The nanobody covers a mostly greasy patch on the target, UPF0237 protein ENN33_10635 from Ignavibacteria. Strands supply phenylalanines, a leucine and a methionine, while nearby loops add glutamates and an asparagine, and a lysine sits at one edge. A good partner must bury the greasy part and answer the charges around it. Nothing here is measured: the complexes are modelled structures, and each change in binding is a prediction judged from those models.

Target sequence: MEKFPADDSTPASNELAEGRVIITSFGLNEPGIVAAITKSLSEAKCDIQDISQKLMEEFFTMIMIVDITNSPKDFKELQQELKEVAEKLNIKIYLQHEDVFRMMHRL

Starting nanobody sequence: QVQLVESGGGLVQAGGSLRLSCAASGFTEPHLVDAWYRQAPGKEREWVAAIQTWNGYTKYADSVKGRFTISRDNAKNTVYLQMNSLKPEDTAVYYCYVFTLRSYWGQGTQVTVSA

The predicted pose of the binder on its target:
Amino acid sequence: MEKFPADDSTPASNELAEGRVIITSFGLNEPGIVAAITKSLSEAKCDIQDISQKLMEEFFTMIMIVDITNSPKDFKELQQELKEVAEKLNIKIYLQHEDVFRMMHRL
Amino acid sequence: QVQLVESGGGLVQAGGSLRLSCAASGFTEPHLVDAWYRQAPGKEREWVAAIQTWNGYTKYADSVKGRFTISRDNAKNTVYLQMNSLKPEDTAVYYCYVFTLRSYWGQGTQVTVSA
């Protein structure tokens, strides 16, 4: 196991840079769901790096990898805003930090 | 083992009513969307109705709006389809569908509506 050098200038919890998040969305499909979610992310200066979508006529599921590093909004602010978007659209949206998502799903 | 068991199908005269039930067992994951589909002979399977389990939001195919009502009993993990004012065109095998981030289908129950 590689030991890290004694770099006392590096904060141990520098995840405040927010990095990448995984956004999971699902529910009954309606026109404009993808547009509403991506508009909210764009207005928050988030960079959408990947989208995976599965449709089954009336069901909508989507997983997005989003870089929030340059957003003026932190993870909690984004989570609240997307919760409001999800309520308006009658869908469910989950946000997770990428590292947490990968640990939980063994990615 | 996950099982979906539909019941309540049968033969009914036009204008009559039936109530379908889908009892779910063996699920360790929460249901997110429950739905009913149907397939008439020689036709593709079509969606009929769905309900989102966390907020009760429902949606119906145009052909059944006002006549059919989907509901569920969260304690029994059972979804229902109340079918009123039945028409011969409603004759089909009705399938229960459950979404938990994975898709599960029941075996189907026959509904036959005579003129």

In the starting model, the binder's CDR2 does much of the work. Its W54 packs on the target's F26, I91 and K92, Y57 packs on L28 and N90 and hydrogen-bonds to E30, and K59 forms salt bridges with E30 and E58. From CDR1, L32 packs on F26 and V33 on F59. From CDR3, Y97 packs on M56 and F59, F99 on T61, and L101 on F26. This design is the first template.

## Step 1: position 102

The substitution is R to E at position 102, in CDR3. R102 has no steady contact with the target, so the exchange reverses a charge without removing a visible interaction.

Predicted affinity is lower, and the template stays as it is. E102 is not placed with confidence, and the contacts do not explain the drop. A negative charge may simply suit a glutamate-bearing surface less well than a positive one.

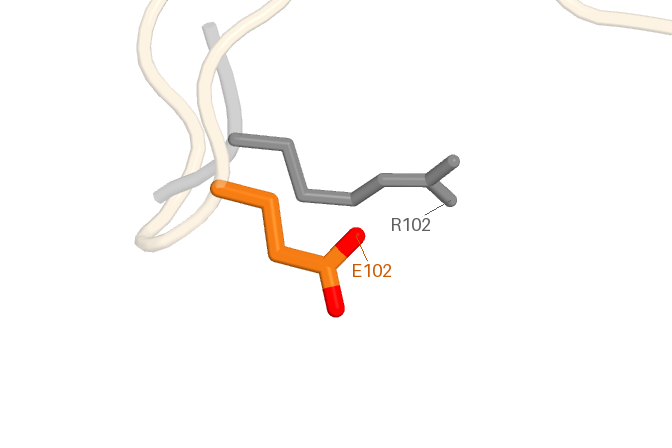
R102E in close-up, with the old side chain gray, the new one orange and the target blue; no target residue is close enough to be drawn. Each close-up shows one of several predicted models, with close polar atoms joined by dashes; the text goes by what most predictions agree on, which may be fewer bonds.

## Step 2: positions 57 and 102

Two substitutions come together: Y to R at position 57 in CDR2, and again R to E at position 102. Y57 packs on the target's L28 and N90 and hydrogen-bonds to E30; R102 still touches nothing steadily.

The pair ranks lower than the template in the predictions and is not kept. Neither new side chain has a reliable position. Arginine lacks tyrosine's aromatic ring, which may cost packing, but R102E is predicted to be unfavorable by itself, so the share due to Y57R is unknown.

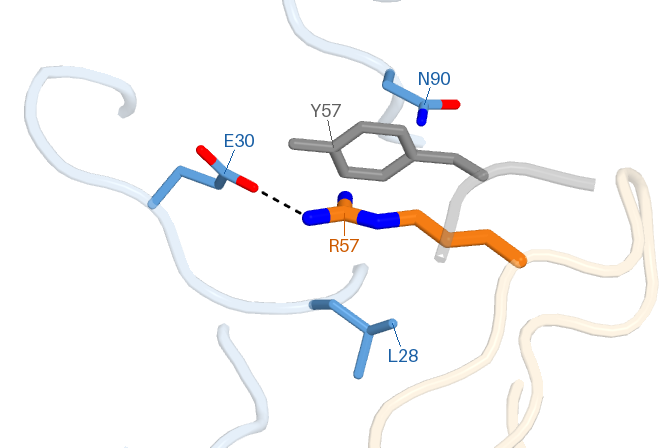
Y57R in close-up, with L28, E30 and N90 of the target.

## Step 3: positions 50 and 99

Here A becomes F at position 50 in CDR2, and F becomes M at position 99 in CDR3. A50 packs on the target's L28, and F99 packs on T61.

The pair is predicted to be advantageous, and both substitutions enter the template. The binder shifts its pose. F50 packs on L28 and F59, while M99 reaches M56, F59 and T61. Elsewhere, Y37 gains a hydrogen bond to E58 and Y97 packs on E57; Q52 gives up its packing on L28 and its bonds to the backbone of L28 and N90, but now hydrogen-bonds to N90 itself. The likely benefit is greater hydrophobic burial, though the two contributions cannot be separated.

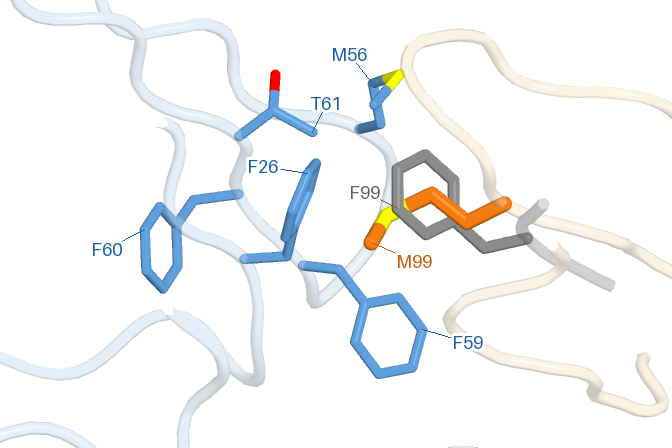
F99M in close-up, with F26, M56, F59, F60 and T61 of the target.

## Step 4: position 31

A single substitution, H to D, falls at position 31 in CDR1. In the template, H31 makes no steady contact with the target.

The variant scores above the template in the predictions and replaces it. D31 forms a salt bridge with K92, hydrogen-bonds to Y94 and packs on both. The probable reason is charge: an acid now faces a lysine. Nearby packing also rearranges, with V33 and M99 gaining F26 as L32 loses it, while M99 loses M56 and Q52 its bond to N90.

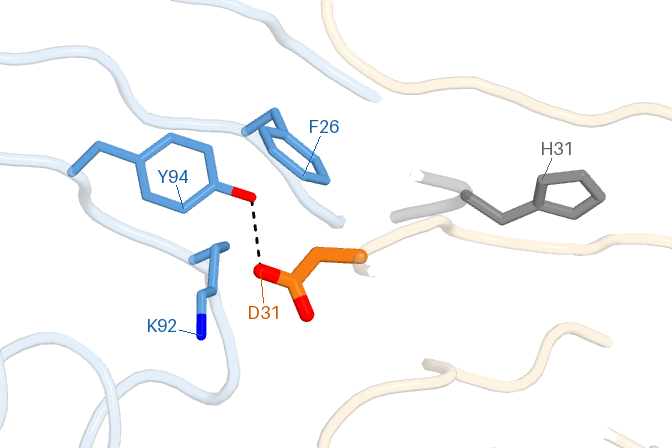
H31D in close-up, with the old binder laid onto the new pose and F26, K92 and Y94 of the target.

## Step 5: positions 31 and 54

D becomes G at position 31, and W becomes L at position 54 in CDR2. D31 holds K92 and Y94 as just described; W54 packs on the target's F26, I91 and K92.

The predicted effect is strongly negative, and the template is unchanged. Neither replacement is placed with confidence. Glycine has no side chain to carry a charge and leucine has no aromatic ring, so both losses could matter, but this step does not divide the damage between them.

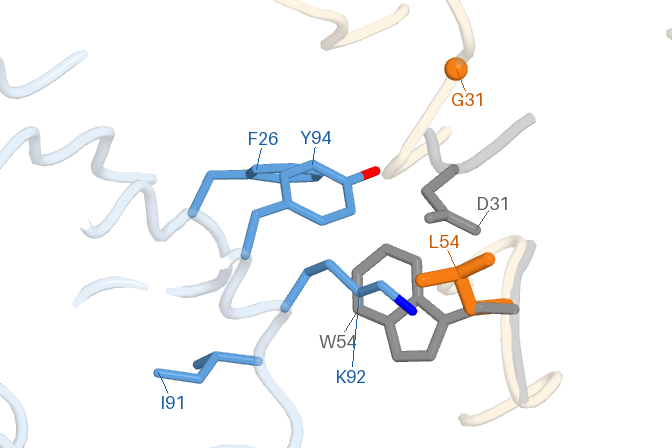
W54L and D31G in close-up, with the variant laid onto the earlier design's pose and F26, I91, K92 and Y94 of the target.

## Step 6: positions 35 and 57

The substitutions are A to V at position 35, in CDR1, and Y to D at position 57. A35 packs on the target's F59, and Y57, since the change of pose, packs on N90 alone.

Together they are predicted to be tolerated: binding comes out about level, and the template is retained. V35 still packs on F59, whereas D57 makes only slight contact with N90. R45 gains a salt bridge with E57, Q52 a hydrogen bond to N90 and M99 packing on M56, which may offset the lost tyrosine packing.

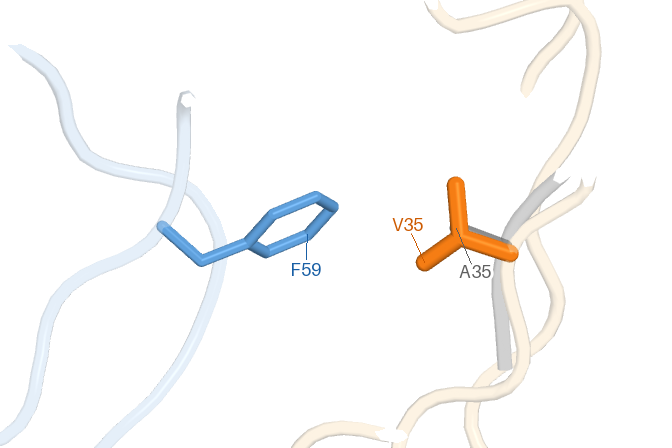
A35V in close-up, with F59 of the target.

## Step 7: positions 55 and 100

N becomes Q at position 55 in CDR2, and T becomes W at position 100 in CDR3. Both old residues touch the target lightly, N55 at N90 and T100 at F26, M56 and T61.

Predicted affinity is far lower, so neither substitution is carried forward. The model gives no dependable placement for Q55 or W100. Tryptophan is much larger than threonine and may not fit at this spot, but the pair leaves the cause open.

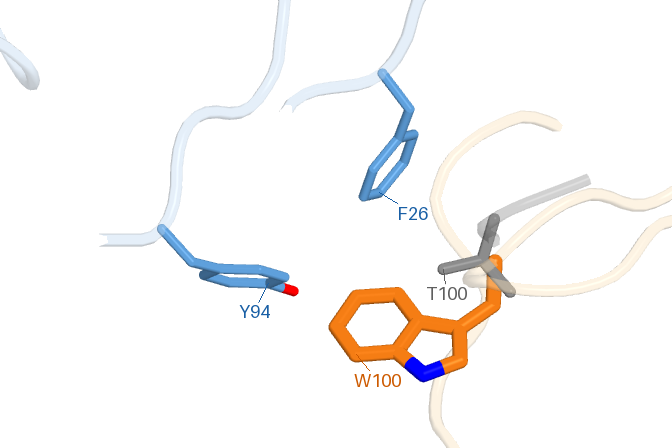
T100W in close-up, with the variant laid onto the earlier design's pose and F26 and Y94 of the target.

## Step 8: position 101

L changes to N at position 101, in CDR3. L101 packs on the target's T24.

This lone substitution is predicted to be severely damaging, and the template keeps its leucine. N101 only grazes K54 and M56, and new packing of M99 on M56 does not make up the difference. A polar amide is probably a poor substitute for leucine's hydrophobic packing.

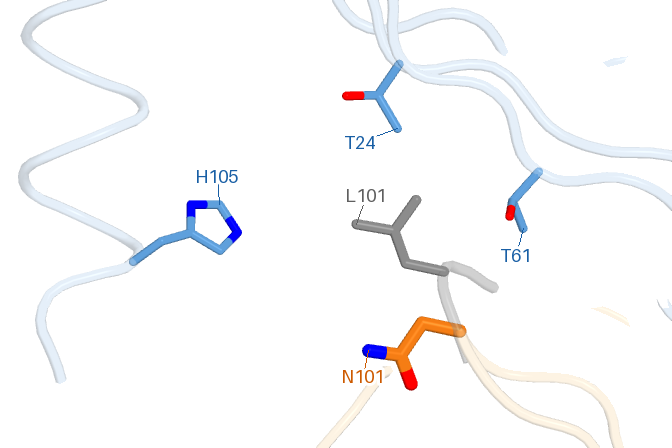
L101N in close-up, with T24, T61 and H105 of the target.

## Step 9: positions 101 and 103

L is replaced by R at position 101, and S by E at position 103, also in CDR3. L101 packs on T24, and S103 packs on M56.

The double variant ranks far lower in the predictions and is set aside. Neither charged side chain has a settled position. Charge in place of hydrophobic packing is a likely problem at 101, in keeping with the asparagine result; the effect of S103E remains unresolved.

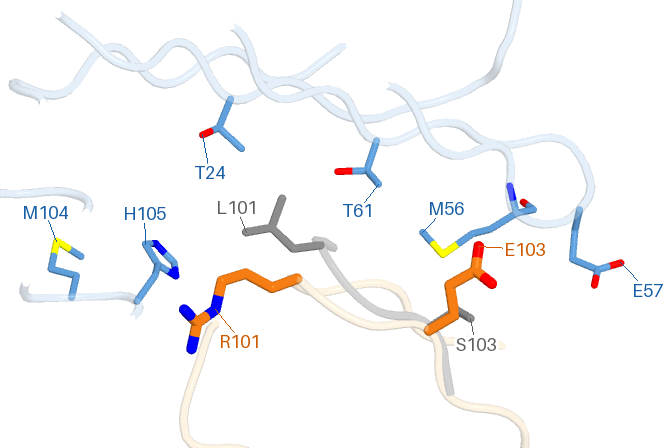
L101R and S103E in close-up, with the variant laid onto the earlier design's pose and T24, M56, E57, T61, M104 and H105 of the target.

## Step 10: positions 33 and 100

V becomes I at position 33 in CDR1, and T becomes S at position 100. V33 packs on the target's F26 and F59, while T100 makes only light contact with F26, M56 and T61.

The predicted effect is positive, and both substitutions join the template. I33 keeps its two phenylalanines and adds G27. S100 packs on F26, and its backbone, not its side chain, hydrogen-bonds to T61. Isoleucine's slightly larger hydrophobic surface may help, but the gain belongs to the pair.

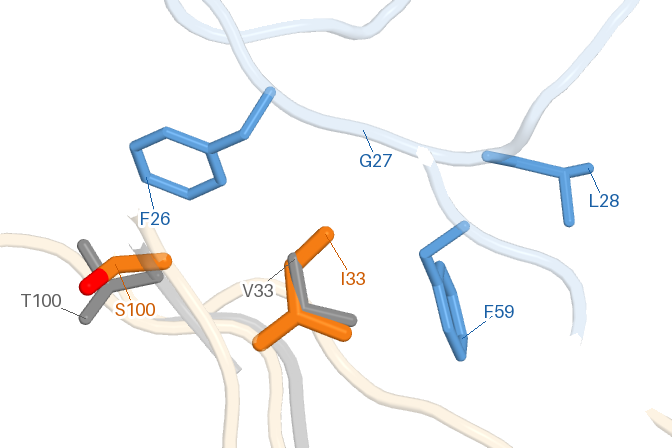
V33I and T100S in close-up, with F26, G27, L28 and F59 of the target.

## Step 11: positions 50 and 101

F becomes V at position 50, and L becomes E at position 101. F50 packs on L28 and F59; L101 now packs on T24 and H105.

The variant scores far below the template in the predictions, which therefore stands. V50 keeps F59 but loses L28, and E101 lightly touches M56, T61 and H105. Y97 loses its bond to the backbone of M56, and M99 and S100 no longer pack on F26. New contacts from Y37, Q52 and M99 do not compensate. Less hydrophobic burial is the simplest explanation, with the two shares unseparated.

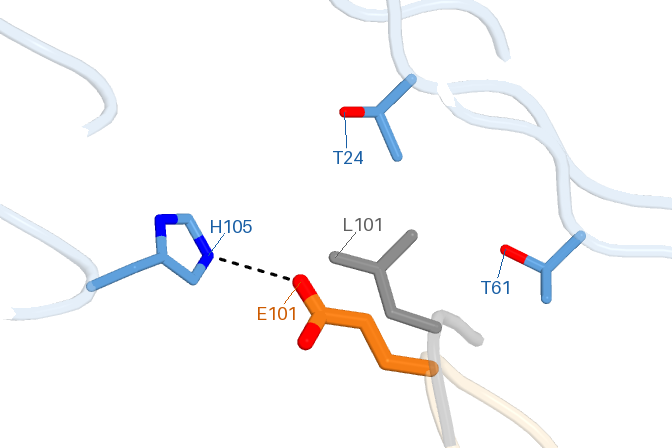
L101E in close-up, with T24, T61 and H105 of the target.

## Step 12: positions 50 and 103

F becomes A at position 50, and S becomes E at position 103. F50 spans L28 and F59, and S103 packs on M56.

Together they are predicted to be highly damaging, and the template does not change. Neither new residue is confidently placed. Alanine is probably too small to replace phenylalanine's packing, though S103E may share the blame.

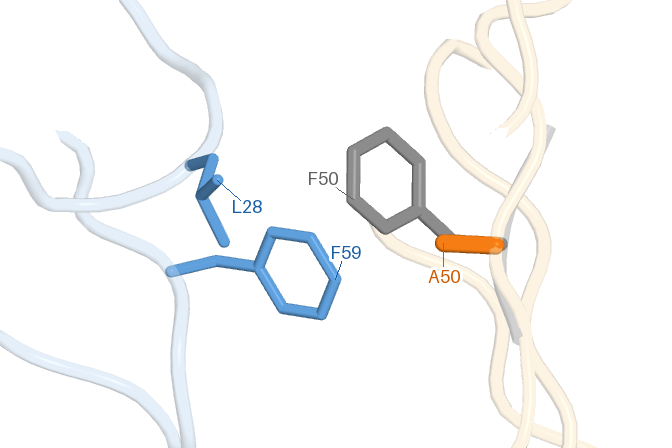
F50A in close-up, with the variant laid onto the earlier design's pose and L28 and F59 of the target.

## Step 13: positions 31 and 100

D becomes N at position 31, and S becomes R at position 100. D31 pairs with K92 and hydrogen-bonds to Y94; S100 packs on F26 and bonds to T61 through its backbone.

Predicted binding is much weaker, and both substitutions are dropped. N31 has no steady contact, and R100 merely brushes F26, M56 and T61. I33 and W54 also lose F26, and W47 loses E58, despite new packing by L32, M99 and L101. Asparagine is close to aspartate in size but uncharged, so it cannot keep the salt bridge; how much R100 adds to the loss is unclear.

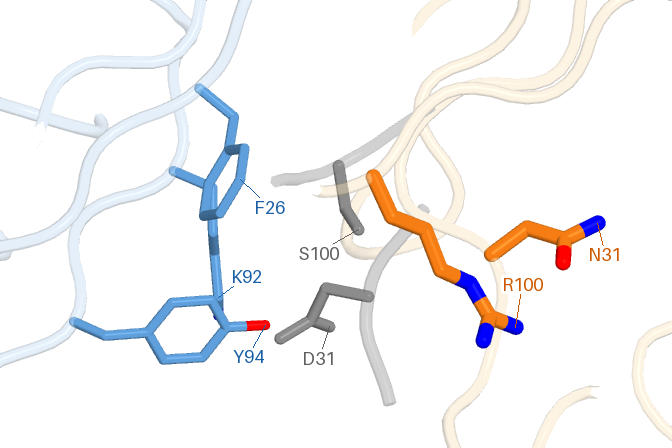
S100R and D31N in close-up, with F26, K92 and Y94 of the target.

## Step 14: positions 32 and 97

L becomes I at position 32 in CDR1, and Y becomes M at position 97 in CDR3. L32 touches F26 lightly. Y97 packs on E57 and F59, and its side chain hydrogen-bonds to the backbone of M56.

The pair ranks below the template in the predictions and is not adopted. I32 keeps the same light touch, while M97 retains only F59. Methionine has no hydroxyl group with which to replace tyrosine's hydrogen bond, a plausible cause of the loss.

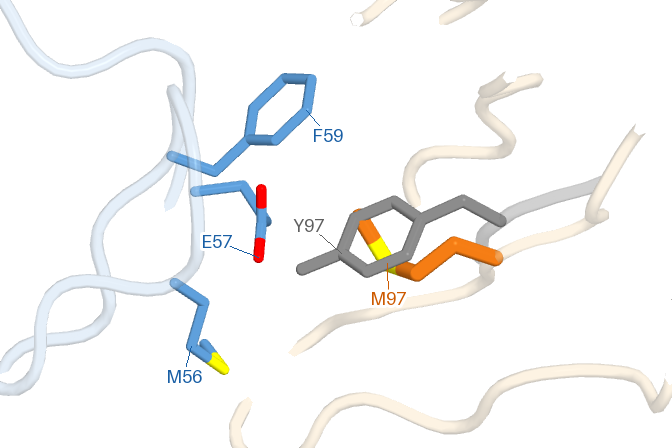
Y97M in close-up, with M56, E57 and F59 of the target.

## Step 15: positions 100 and 101

S becomes T at position 100, and L becomes F at position 101. S100 packs on F26 and makes its backbone bond to T61; L101 packs on T24 and H105.

Predicted affinity is lower, and the template remains. F101 packs on T24, S25, F26 and Y94 but leaves H105, while T100 falls back to light contact. More aromatic packing evidently does not guarantee a better prediction; losing the backbone bond at 100 may contribute.

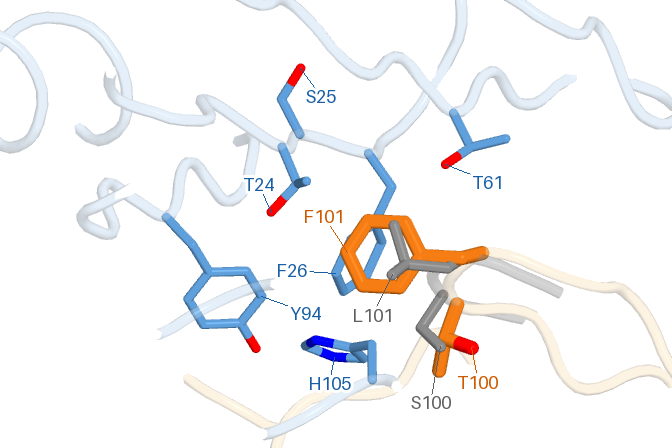
L101F and S100T in close-up, with T24, S25, F26, T61, Y94 and H105 of the target.

## Step 16: positions 32 and 97

L becomes Y at position 32, and Y becomes D at position 97. L32 touches F26 lightly, and Y97 holds E57, F59 and the backbone of M56.

The predicted effect is heavily negative, and the template is kept. Neither new side chain is reliably placed. Aspartate lacks tyrosine's ring and brings a negative charge near E57, a likely mismatch, although L32Y may also play a part.

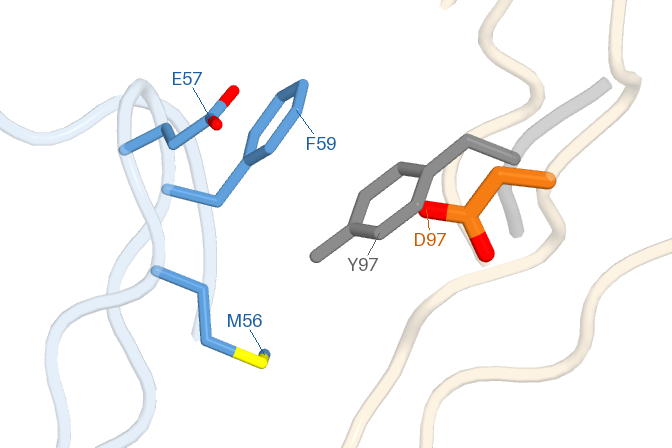
Y97D in close-up, with M56, E57 and F59 of the target.

## The resulting design

The best design overall is the template from step 10, carrying H31D, V33I, A50F, F99M and T100S. It is predicted to bind far better than the starting nanobody, and its modelled interface is confident.

Final nanobody sequence: QVQLVESGGGLVQAGGSLRLSCAASGFTEPDLIDAWYRQAPGKEREWVAFIQTWNGYTKYADSVKGRFTISRDNAKNTVYLQMNSLKPEDTAVYYCYVMSLRSYWGQGTQVTVSA

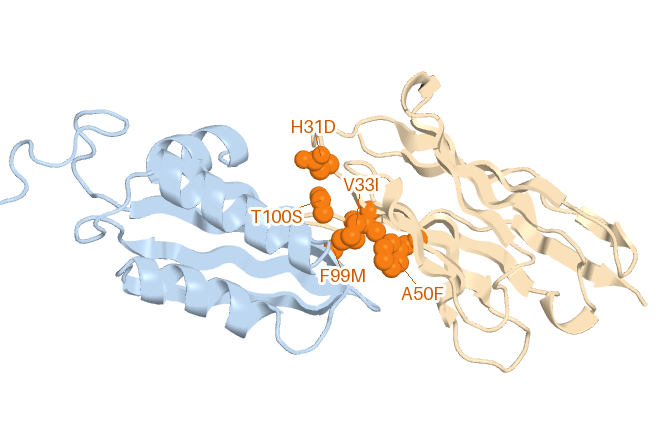
The whole final complex, with the target pale blue, the binder pale orange and the side chains that differ from the start shown as orange spheres.

## What this target wants from a binder

The predictions favor a hydrophobic core with well-placed polar contacts at its edge. Position 101 gives the clearest lesson: leucine is preferred, and asparagine alone is severely damaging. Arginine, glutamate and phenylalanine also fare worse there, though always alongside another substitution.

Position 50 favors a large hydrophobic side chain, phenylalanine, across L28 and F59; valine and alanine appear only in losing pairs. Isoleucine at 33 and methionine at 99 suit the greasy surface around F26 and F59, but each arrives with a partner. Position 31 calls for an acid facing K92: aspartate helps by itself, and its replacement by glycine or asparagine accompanies large losses.

Tyrosine at 97 combines packing with a hydrogen bond, and neither methionine nor aspartate matches it in the pairs tried. Tryptophan at 54 is worth keeping, although its one replacement is confounded with the loss of D31. Position 100 seems to want a small residue, with serine in the best design and tryptophan and arginine both in poor pairs. Position 57 is more forgiving, since aspartate is tolerated alongside A35V.

What to avoid is glutamate at 102, which is unfavorable alone, and probably at 103, where it appears only in strongly losing pairs. K59, which forms a salt bridge with the target's E30, is never varied; keeping it is sensible, but its importance is untested.